The starting design was a 64-residue minibinder that laid two helices against its target, an LprI-like N-terminal domain-containing protein of the lysozyme inhibitor type from Acinetobacter.

Target sequence: MKRAYVFIVFSILSCGVFARDCNNAISQSDMNICANIAFKQSDKMLNDTFQKIISSKDLGFQKILKQAQRSWIKFRDDDCNVQSYPTREGSVQPMIYANCLKEKTDLRIADLNKILTCEEGDLACQLH

Starting binder sequence: SDKEKQAKKIYKNLKFLIKYVKKNGGKENKKFAKQKLKRYKKLVKDKDDPKLKELEKLVKEVLQ

Backbone model:
Amino acid sequence: MKRAYVFIVFSILSCGVFARDCNNAISQSDMNICANIAFKQSDKMLNDTFQKIISSKDLGFQKILKQAQRSWIKFRDDDCNVQSYPTREGSVQPMIYANCLKEKTDLRIADLNKILTCEEGDLACQLH
Amino acid sequence: SDKEKQAKKIYKNLKFLIKYVKKNGGKENKKFAKQKLKRYKKLVKDKDDPKLKELEKLVKEVLQ
């Protein structure tokens, strides 16, 4: 008696989502995407740093810092629009814009960390 | 050709990027300027291409 073989075909579902190699981005499209990813990572770190400070300070300071942060975010976005405007006719503009946002955000994170590490009455703490 | 169109696009974008880096600097934009120059050099093949010579000079200046 011949037995029928049932072929069970295991389809390897390749998740066709490839992580971009942002260390070696070549196309302008990939560079734009990678610059935006890098900015989003810095933006998350900014928000995390801000929340640490807020949780460690009194309500009066929280109110003032929240207003300053809102104004700073608005300025960051607007200033990067101004700075990247001369590149608007190039497909490079989104990359330049995102890199501008990231650079300003990284500097702001450093400034905010000075607040987090400043002890009351420490005259060496300079937050200009 | 397709390579000629790619080279024109890279030339335009690299000129914008160099102009931005001269004014604002930026570690990431300097890195991308080097990568764009490398790609442009592969596309044009002629080492004496005037646009390649121009871009090599400009990128060198902004990397300092």

On the binder's first helix, Lys12, Asn13 and Phe16 met the target stretch from Thr87 to Val92, mostly loop, while Leu17 lay against target Met95 and Ile96 and Tyr20 reached target Gln83. From the second helix, Asn29, Phe32, Lys36 and Arg39 spanned the target surface from Asn99 across Met31 to Ile26. Every structure and outcome here reflects a computed view of the interface, and none was measured in a laboratory.

## Mutant 1: Asn29→His

The prediction made Asn29→His a loss for binding. Asn29 had nestled against target Asn99 and hydrogen-bonded to it, whereas the histidine mutant could not be placed reliably. The larger ring may have fitted poorly in a site suited to a small amide.

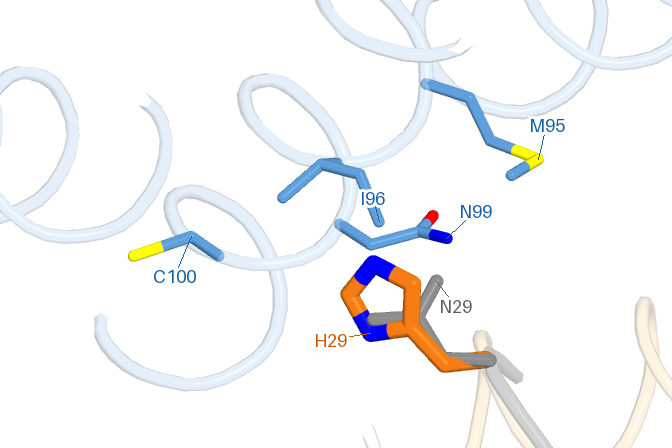
Asn29→His beside target Met95, Ile96, Asn99 and Cys100, with the old side chain in gray, the new in orange and target residues in blue. Only one of the repeated predictions is pictured each time, with dashes for its possible hydrogen bonds; the discussion ignores those that don't recur across predictions.

## Mutant 2: Phe16→Leu

When Phe16→Leu was modeled, it appeared to enhance binding greatly. Phenylalanine had rested on target Thr87, Glu89 and Gly90. Leucine contacted Thr87 and Val92, and binder Tyr20 now reached target Thr87 too. The smaller, branched side chain probably matched the nonpolar surface at Val92 better. Leu16 entered the parent sequence, the best design so far and the basis for the next mutant.

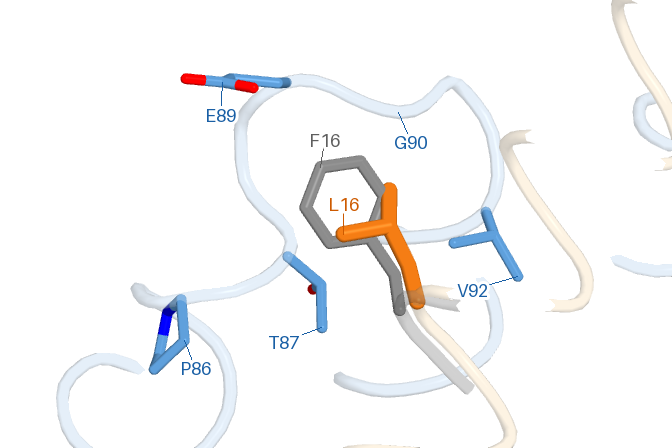
Phe16→Leu with target Thr87, Glu89, Gly90 and Val92.

## Mutant 3: Tyr20→Val

The Tyr20→Val variant was predicted to bind worse than the parent sequence. Tyrosine had hydrogen-bonded to target Gln83 and lain against Gln83, Thr87 and Ile96; valine reached only Ile96. New backbone hydrogen bonds from binder Lys27 and Glu28 to target Glu103 apparently did not compensate for the shorter reach.

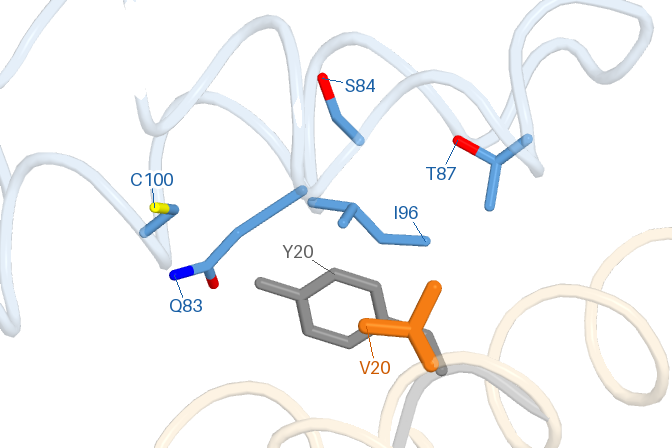
Tyr20→Val with target Gln83, Thr87 and Ile96.

## Mutant 4: Leu17→Trp

With Leu17→Trp installed, the design was expected to be a far inferior binder. Leucine had fitted against target Met95 and Ile96, but the mutant had no dependable bound arrangement. Although also hydrophobic, the indole was probably too bulky for this space.

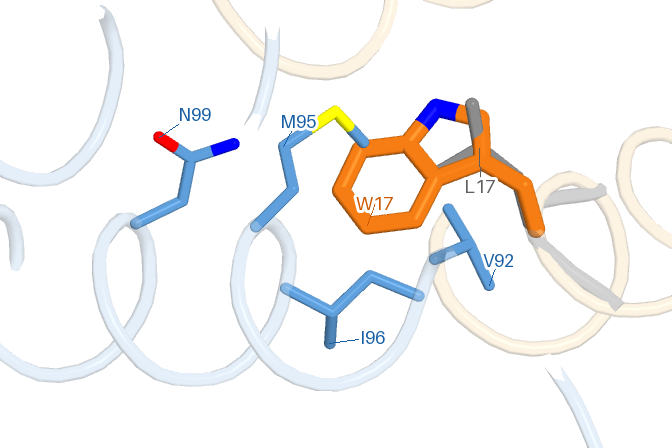
Leu17→Trp laid onto the parent's pose, with target Val92, Met95, Ile96 and Asn99.

## Mutant 5: Asn13→Met

The Asn13→Met form fared far worse than the parent sequence in predicted binding. Asn13 had hydrogen-bonded to the target backbone at Ser91 and Val92 and to the Ser91 side chain. With methionine, the binder's position became uncertain, plausibly because a thioether cannot replace an amide that both donates and accepts hydrogen bonds.

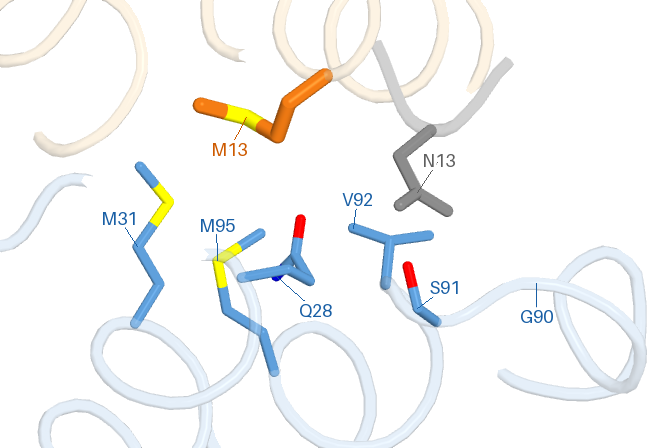
Asn13→Met with target Gly90, Ser91, Val92 and Met95.

## Mutant 6: Tyr20→Phe + Arg39→Gln

Tyr20→Phe + Arg39→Gln counted as a setback for predicted binding. Phe20 still touched target Gln83 and Ile96, but lost Thr87 and, lacking a hydroxyl, the hydrogen bond to Gln83. Gln39 kept arginine's contact with target Ile26 and added a hydrogen bond to its backbone. The missing hydroxyl may have outweighed that gain, but neither mutation was tested alone.

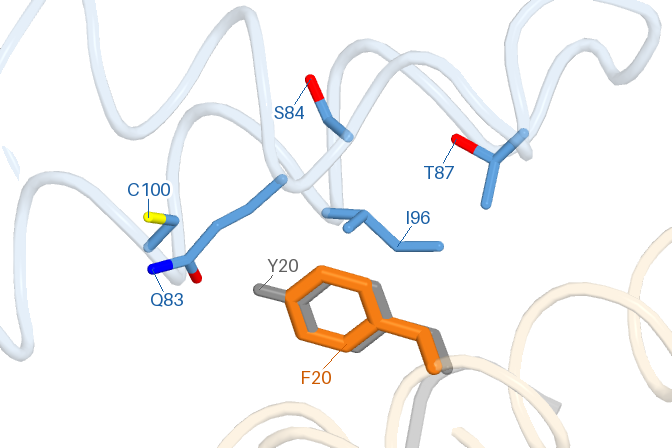
Tyr20→Phe with target Gln83, Thr87 and Ile96.

## Mutant 7: Gly26→Ser

In the model, Gly26→Ser appeared to strengthen binding. Glycine, in the loop between the two binder helices, had only grazed target Glu103, whereas serine hydrogen-bonded to it. Binder Glu28 also gained packing and a backbone hydrogen bond there, although binder Leu16 lost target Thr87 and binder Gln35 lost a bond to the backbone of target Asn23. Anchoring the loop seemed worth the exchange, and Ser26 was carried forward.

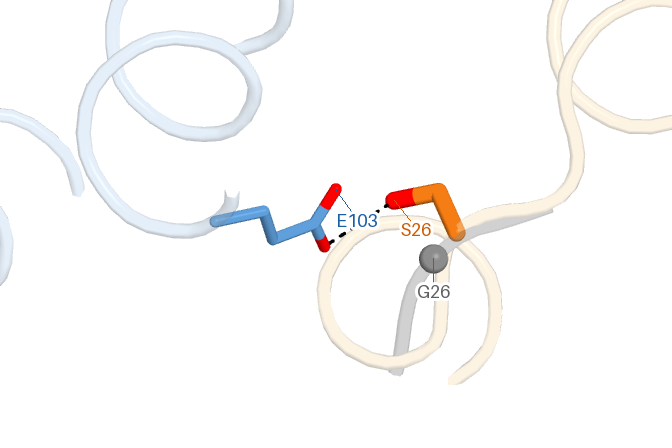
Gly26→Ser beside target Glu103.

## Mutant 8: Phe32→His

The Phe32→His variant was computed to bind on a par with the parent sequence. Phenylalanine had contacted target Met31, Ala35, Met95 and Asn99, while histidine retained only Met95. The contacts did not explain why this cost so little. The parent sequence kept Phe32.

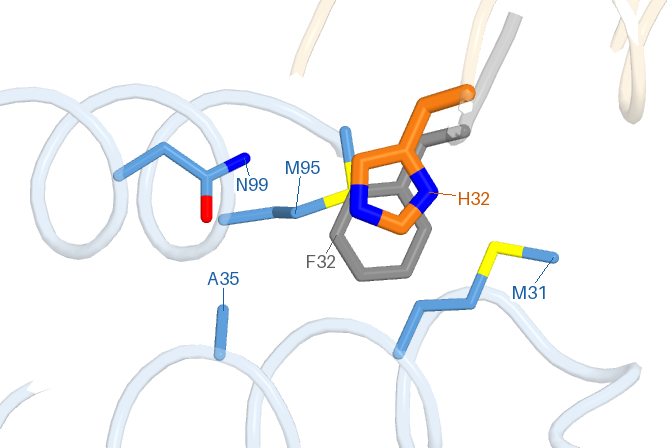
Phe32→His with target Met31, Ala35, Met95 and Asn99.

## Mutant 9: Arg39→Asn

With Arg39→Asn in place, the design was predicted to be a superior binder. Arginine had simply leaned on target Ile26. Asparagine hydrogen-bonded to the backbone of Ala25 and Ile26, and binder Gln35 gained contact with target Met31. A short amide probably suited the exposed peptide groups of this target loop. Asn39 joined the parent sequence.

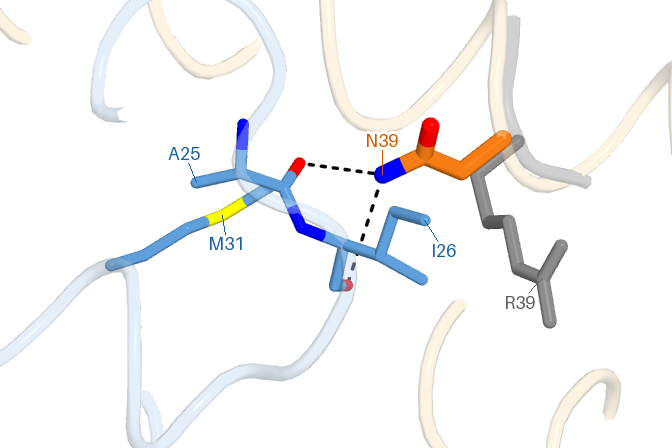
Arg39→Asn with target Ala25, Ile26 and Met31.

## Mutant 10: Lys12→Val

The Lys12→Val form fell below the parent sequence in modeled binding. Lysine had hydrogen-bonded to the backbone of target Glu89, while valine made no lasting contact. That loss may have contributed, but so might valine's poor tendency to form helices.

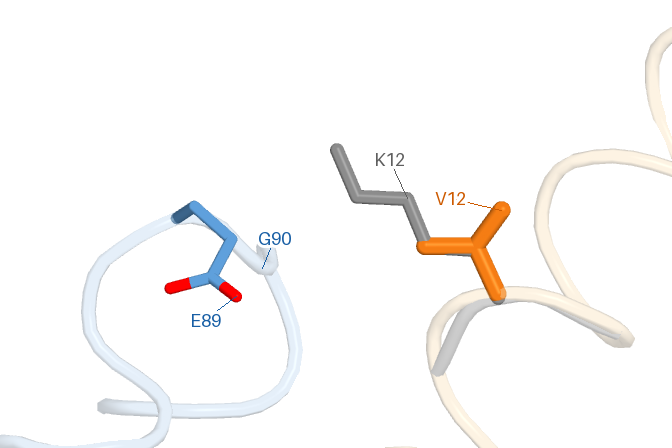
Lys12→Val with target Glu89 and Gly90.

## Mutant 11: Asn24→Tyr + Lys36→Met

Asn24→Tyr + Lys36→Met was a winner for predicted binding. Near the end of the first helix, Tyr24 settled against target Gln83, which asparagine had scarcely reached. Met36 gave up lysine's hydrogen bond to target Gln28 but stayed against Met31. Either the broader ring or the more hydrophobic pairing could have helped, and their effects were not separated. Both mutations were retained.

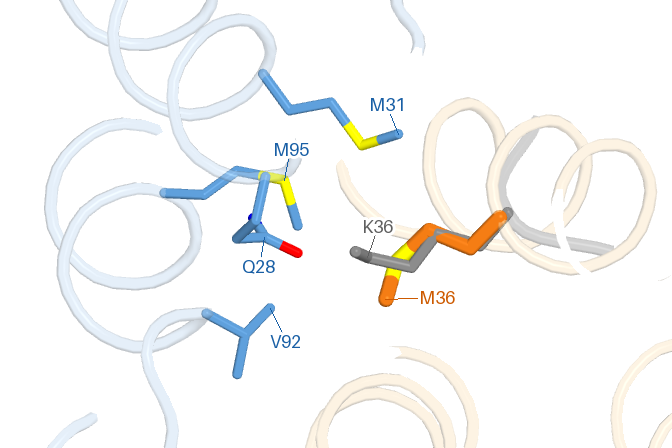
Lys36→Met with target Gln28, Met31, Val92 and Met95.

## Mutant 12: Ser26→Lys

Modeling Ser26→Lys suggested severely impaired binding. A salt bridge replaced serine's hydrogen bond to target Glu103, but binder Leu17, Glu28 and Asn29 lost their packing against target Met95, Lys102 and Asn99, respectively. Accommodating the long lysine may have shifted the binder, so that an attractive charge pair came at the expense of the wider fit.

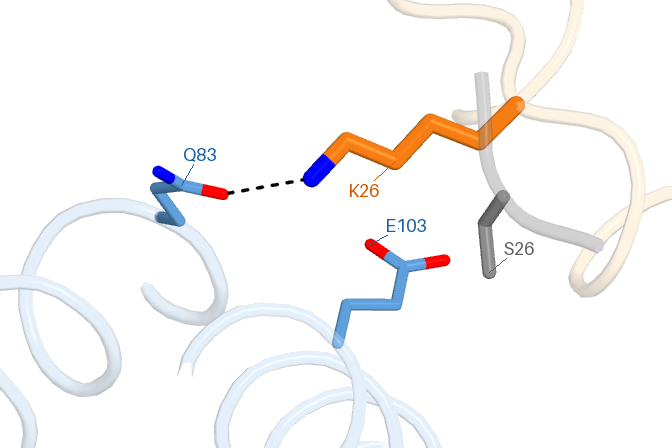
Ser26→Lys with target Gln83 and Glu103.

## Mutant 13: Leu17→Trp

The Leu17→Trp variant, remade from the updated parent sequence, was again predicted to bind far worse. Leucine's contacts with target Met95 and Ile96 gave way to a complex that could not be modeled with confidence. The intervening mutations had apparently made no room for tryptophan.

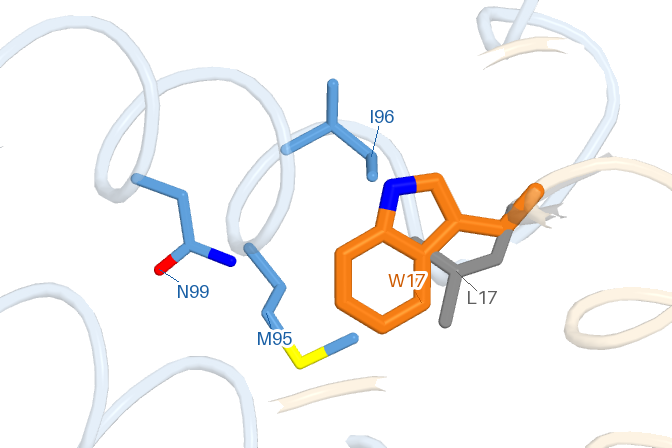
Leu17→Trp with target Met95, Ile96 and Asn99.

## Mutant 14: Leu17→Gln

Carrying Leu17→Gln, the design was expected to be an inferior binder. Glutamine kept the contact with target Ile96 but lost Met95. Being nearer leucine in size, it was probably easier to accommodate than tryptophan, yet too polar for this hydrophobic patch.

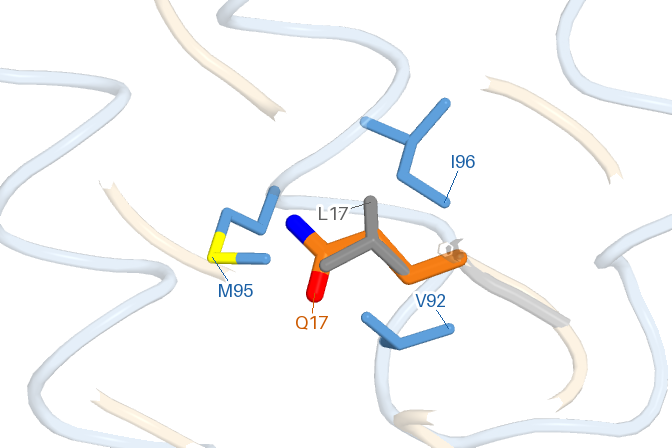
Leu17→Gln with target Val92, Met95 and Ile96.

## Mutant 15: Phe32→Gln

The Phe32→Gln form performed far worse than the parent sequence in computed binding. Phenylalanine had bridged two target helices, touching Met31 and Ala35 on one and Met95 and Asn99 on the other. No trustworthy placement emerged with glutamine. Since histidine had been tolerated, a flat ring may have mattered more than hydrophobicity alone.

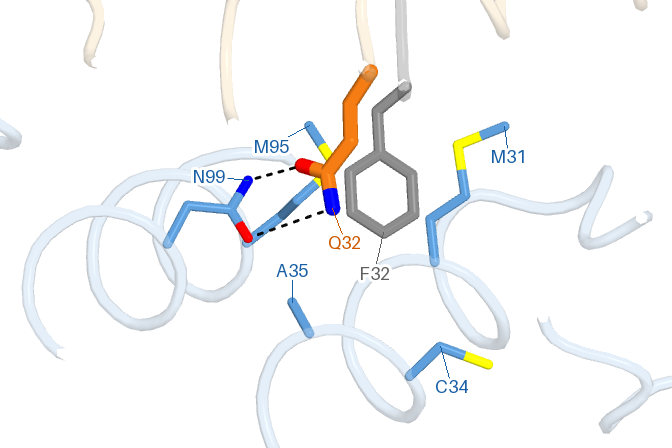
Phe32→Gln with target Met31, Ala35, Met95 and Asn99.

## Mutant 16: Lys27→His + Phe32→His

Lys27→His + Phe32→His amounted to a loss in predicted binding. The Lys27 backbone had hydrogen-bonded to target Glu103, which His27 only brushed. His32 kept target Met95 and hydrogen-bonded to Asn99, but lost Met31 and Ala35. The earlier neutrality of Phe32→His cast suspicion on His27 or the combination, although the parent sequence had since changed.

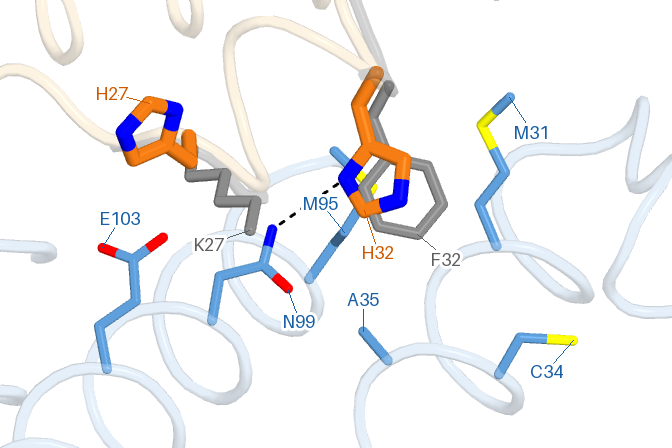
Lys27→His + Phe32→His with target Met31, Ala35, Met95, Asn99 and Glu103.

## Mutant 17: Lys12→Ile

When modeled, Lys12→Ile appeared to leave binding about the same. Lysine had lain against target Glu89 and hydrogen-bonded to its backbone, whereas isoleucine formed no persistent contact. Losing that bond therefore could not alone explain the decline with valine; isoleucine's better fit to a helix was one possible difference. The parent sequence kept Lys12.

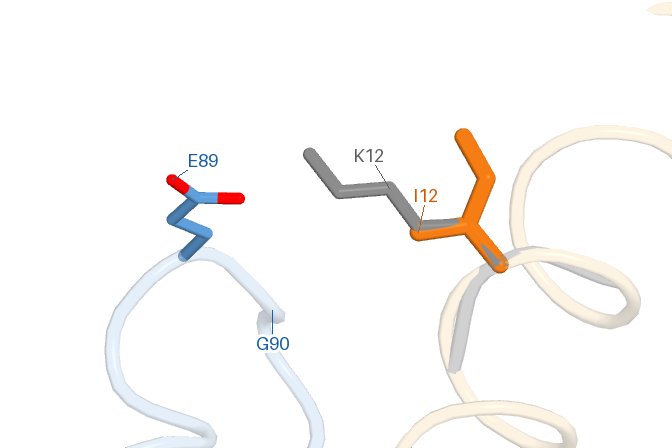
Lys12→Ile with target Glu89 and Gly90.

## The final design

The best design was mutant 11, which carried Phe16→Leu + Asn24→Tyr + Gly26→Ser + Lys36→Met + Arg39→Asn. Its interface was modeled with confidence, and its predicted binding was far better than that of the starting design.

Final binder sequence: SDKEKQAKKIYKNLKLLIKYVKKYGSKENKKFAKQMLKNYKKLVKDKDDPKLKELEKLVKEVLQ

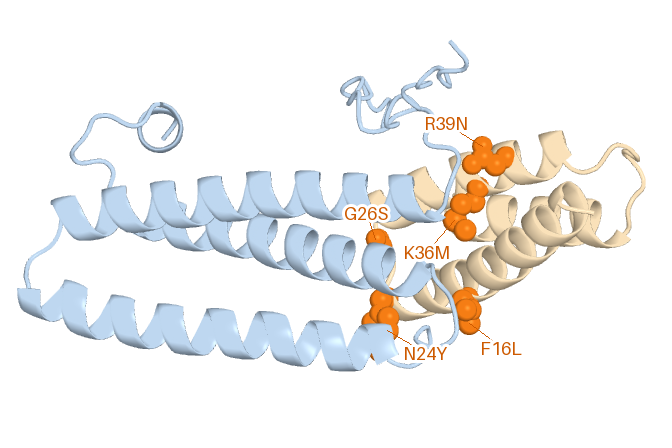
The final complex, with the target in pale blue, the binder in pale orange and side chains that differ from the start as orange spheres.

## What the target wanted from a binder

At the center of the interface, the predictions favored nonpolar side chains of well-matched size: leucine at binder position 16 against target Val92, leucine at 17 against target Met95 and Ile96, and a ring at 32, where phenylalanine spanned target Met31 and Met95. Histidine was tolerated at 32 as a single mutation.

Around this center they favored compact hydrogen-bonding groups: binder Asn13 and Asn39 for the target backbone at Ser91–Val92 and Ala25–Ile26, binder Asn29 for target Asn99, and binder Ser26 for target Glu103. Tyrosine at binder position 20 offered both reach and a hydroxyl for target Gln83. Binder Tyr24 and Met36 were supported only as a pair, and position 12 accepted lysine or isoleucine.

The predictions argued most strongly against tryptophan at binder position 17, methionine at 13, glutamine at 32 and lysine at 26, despite its salt bridge. They also disfavored glutamine at 17, histidine at 29 and valine at 12 or 20. Overall, they favored adding hydrogen bonds at the edges while keeping the central packing intact.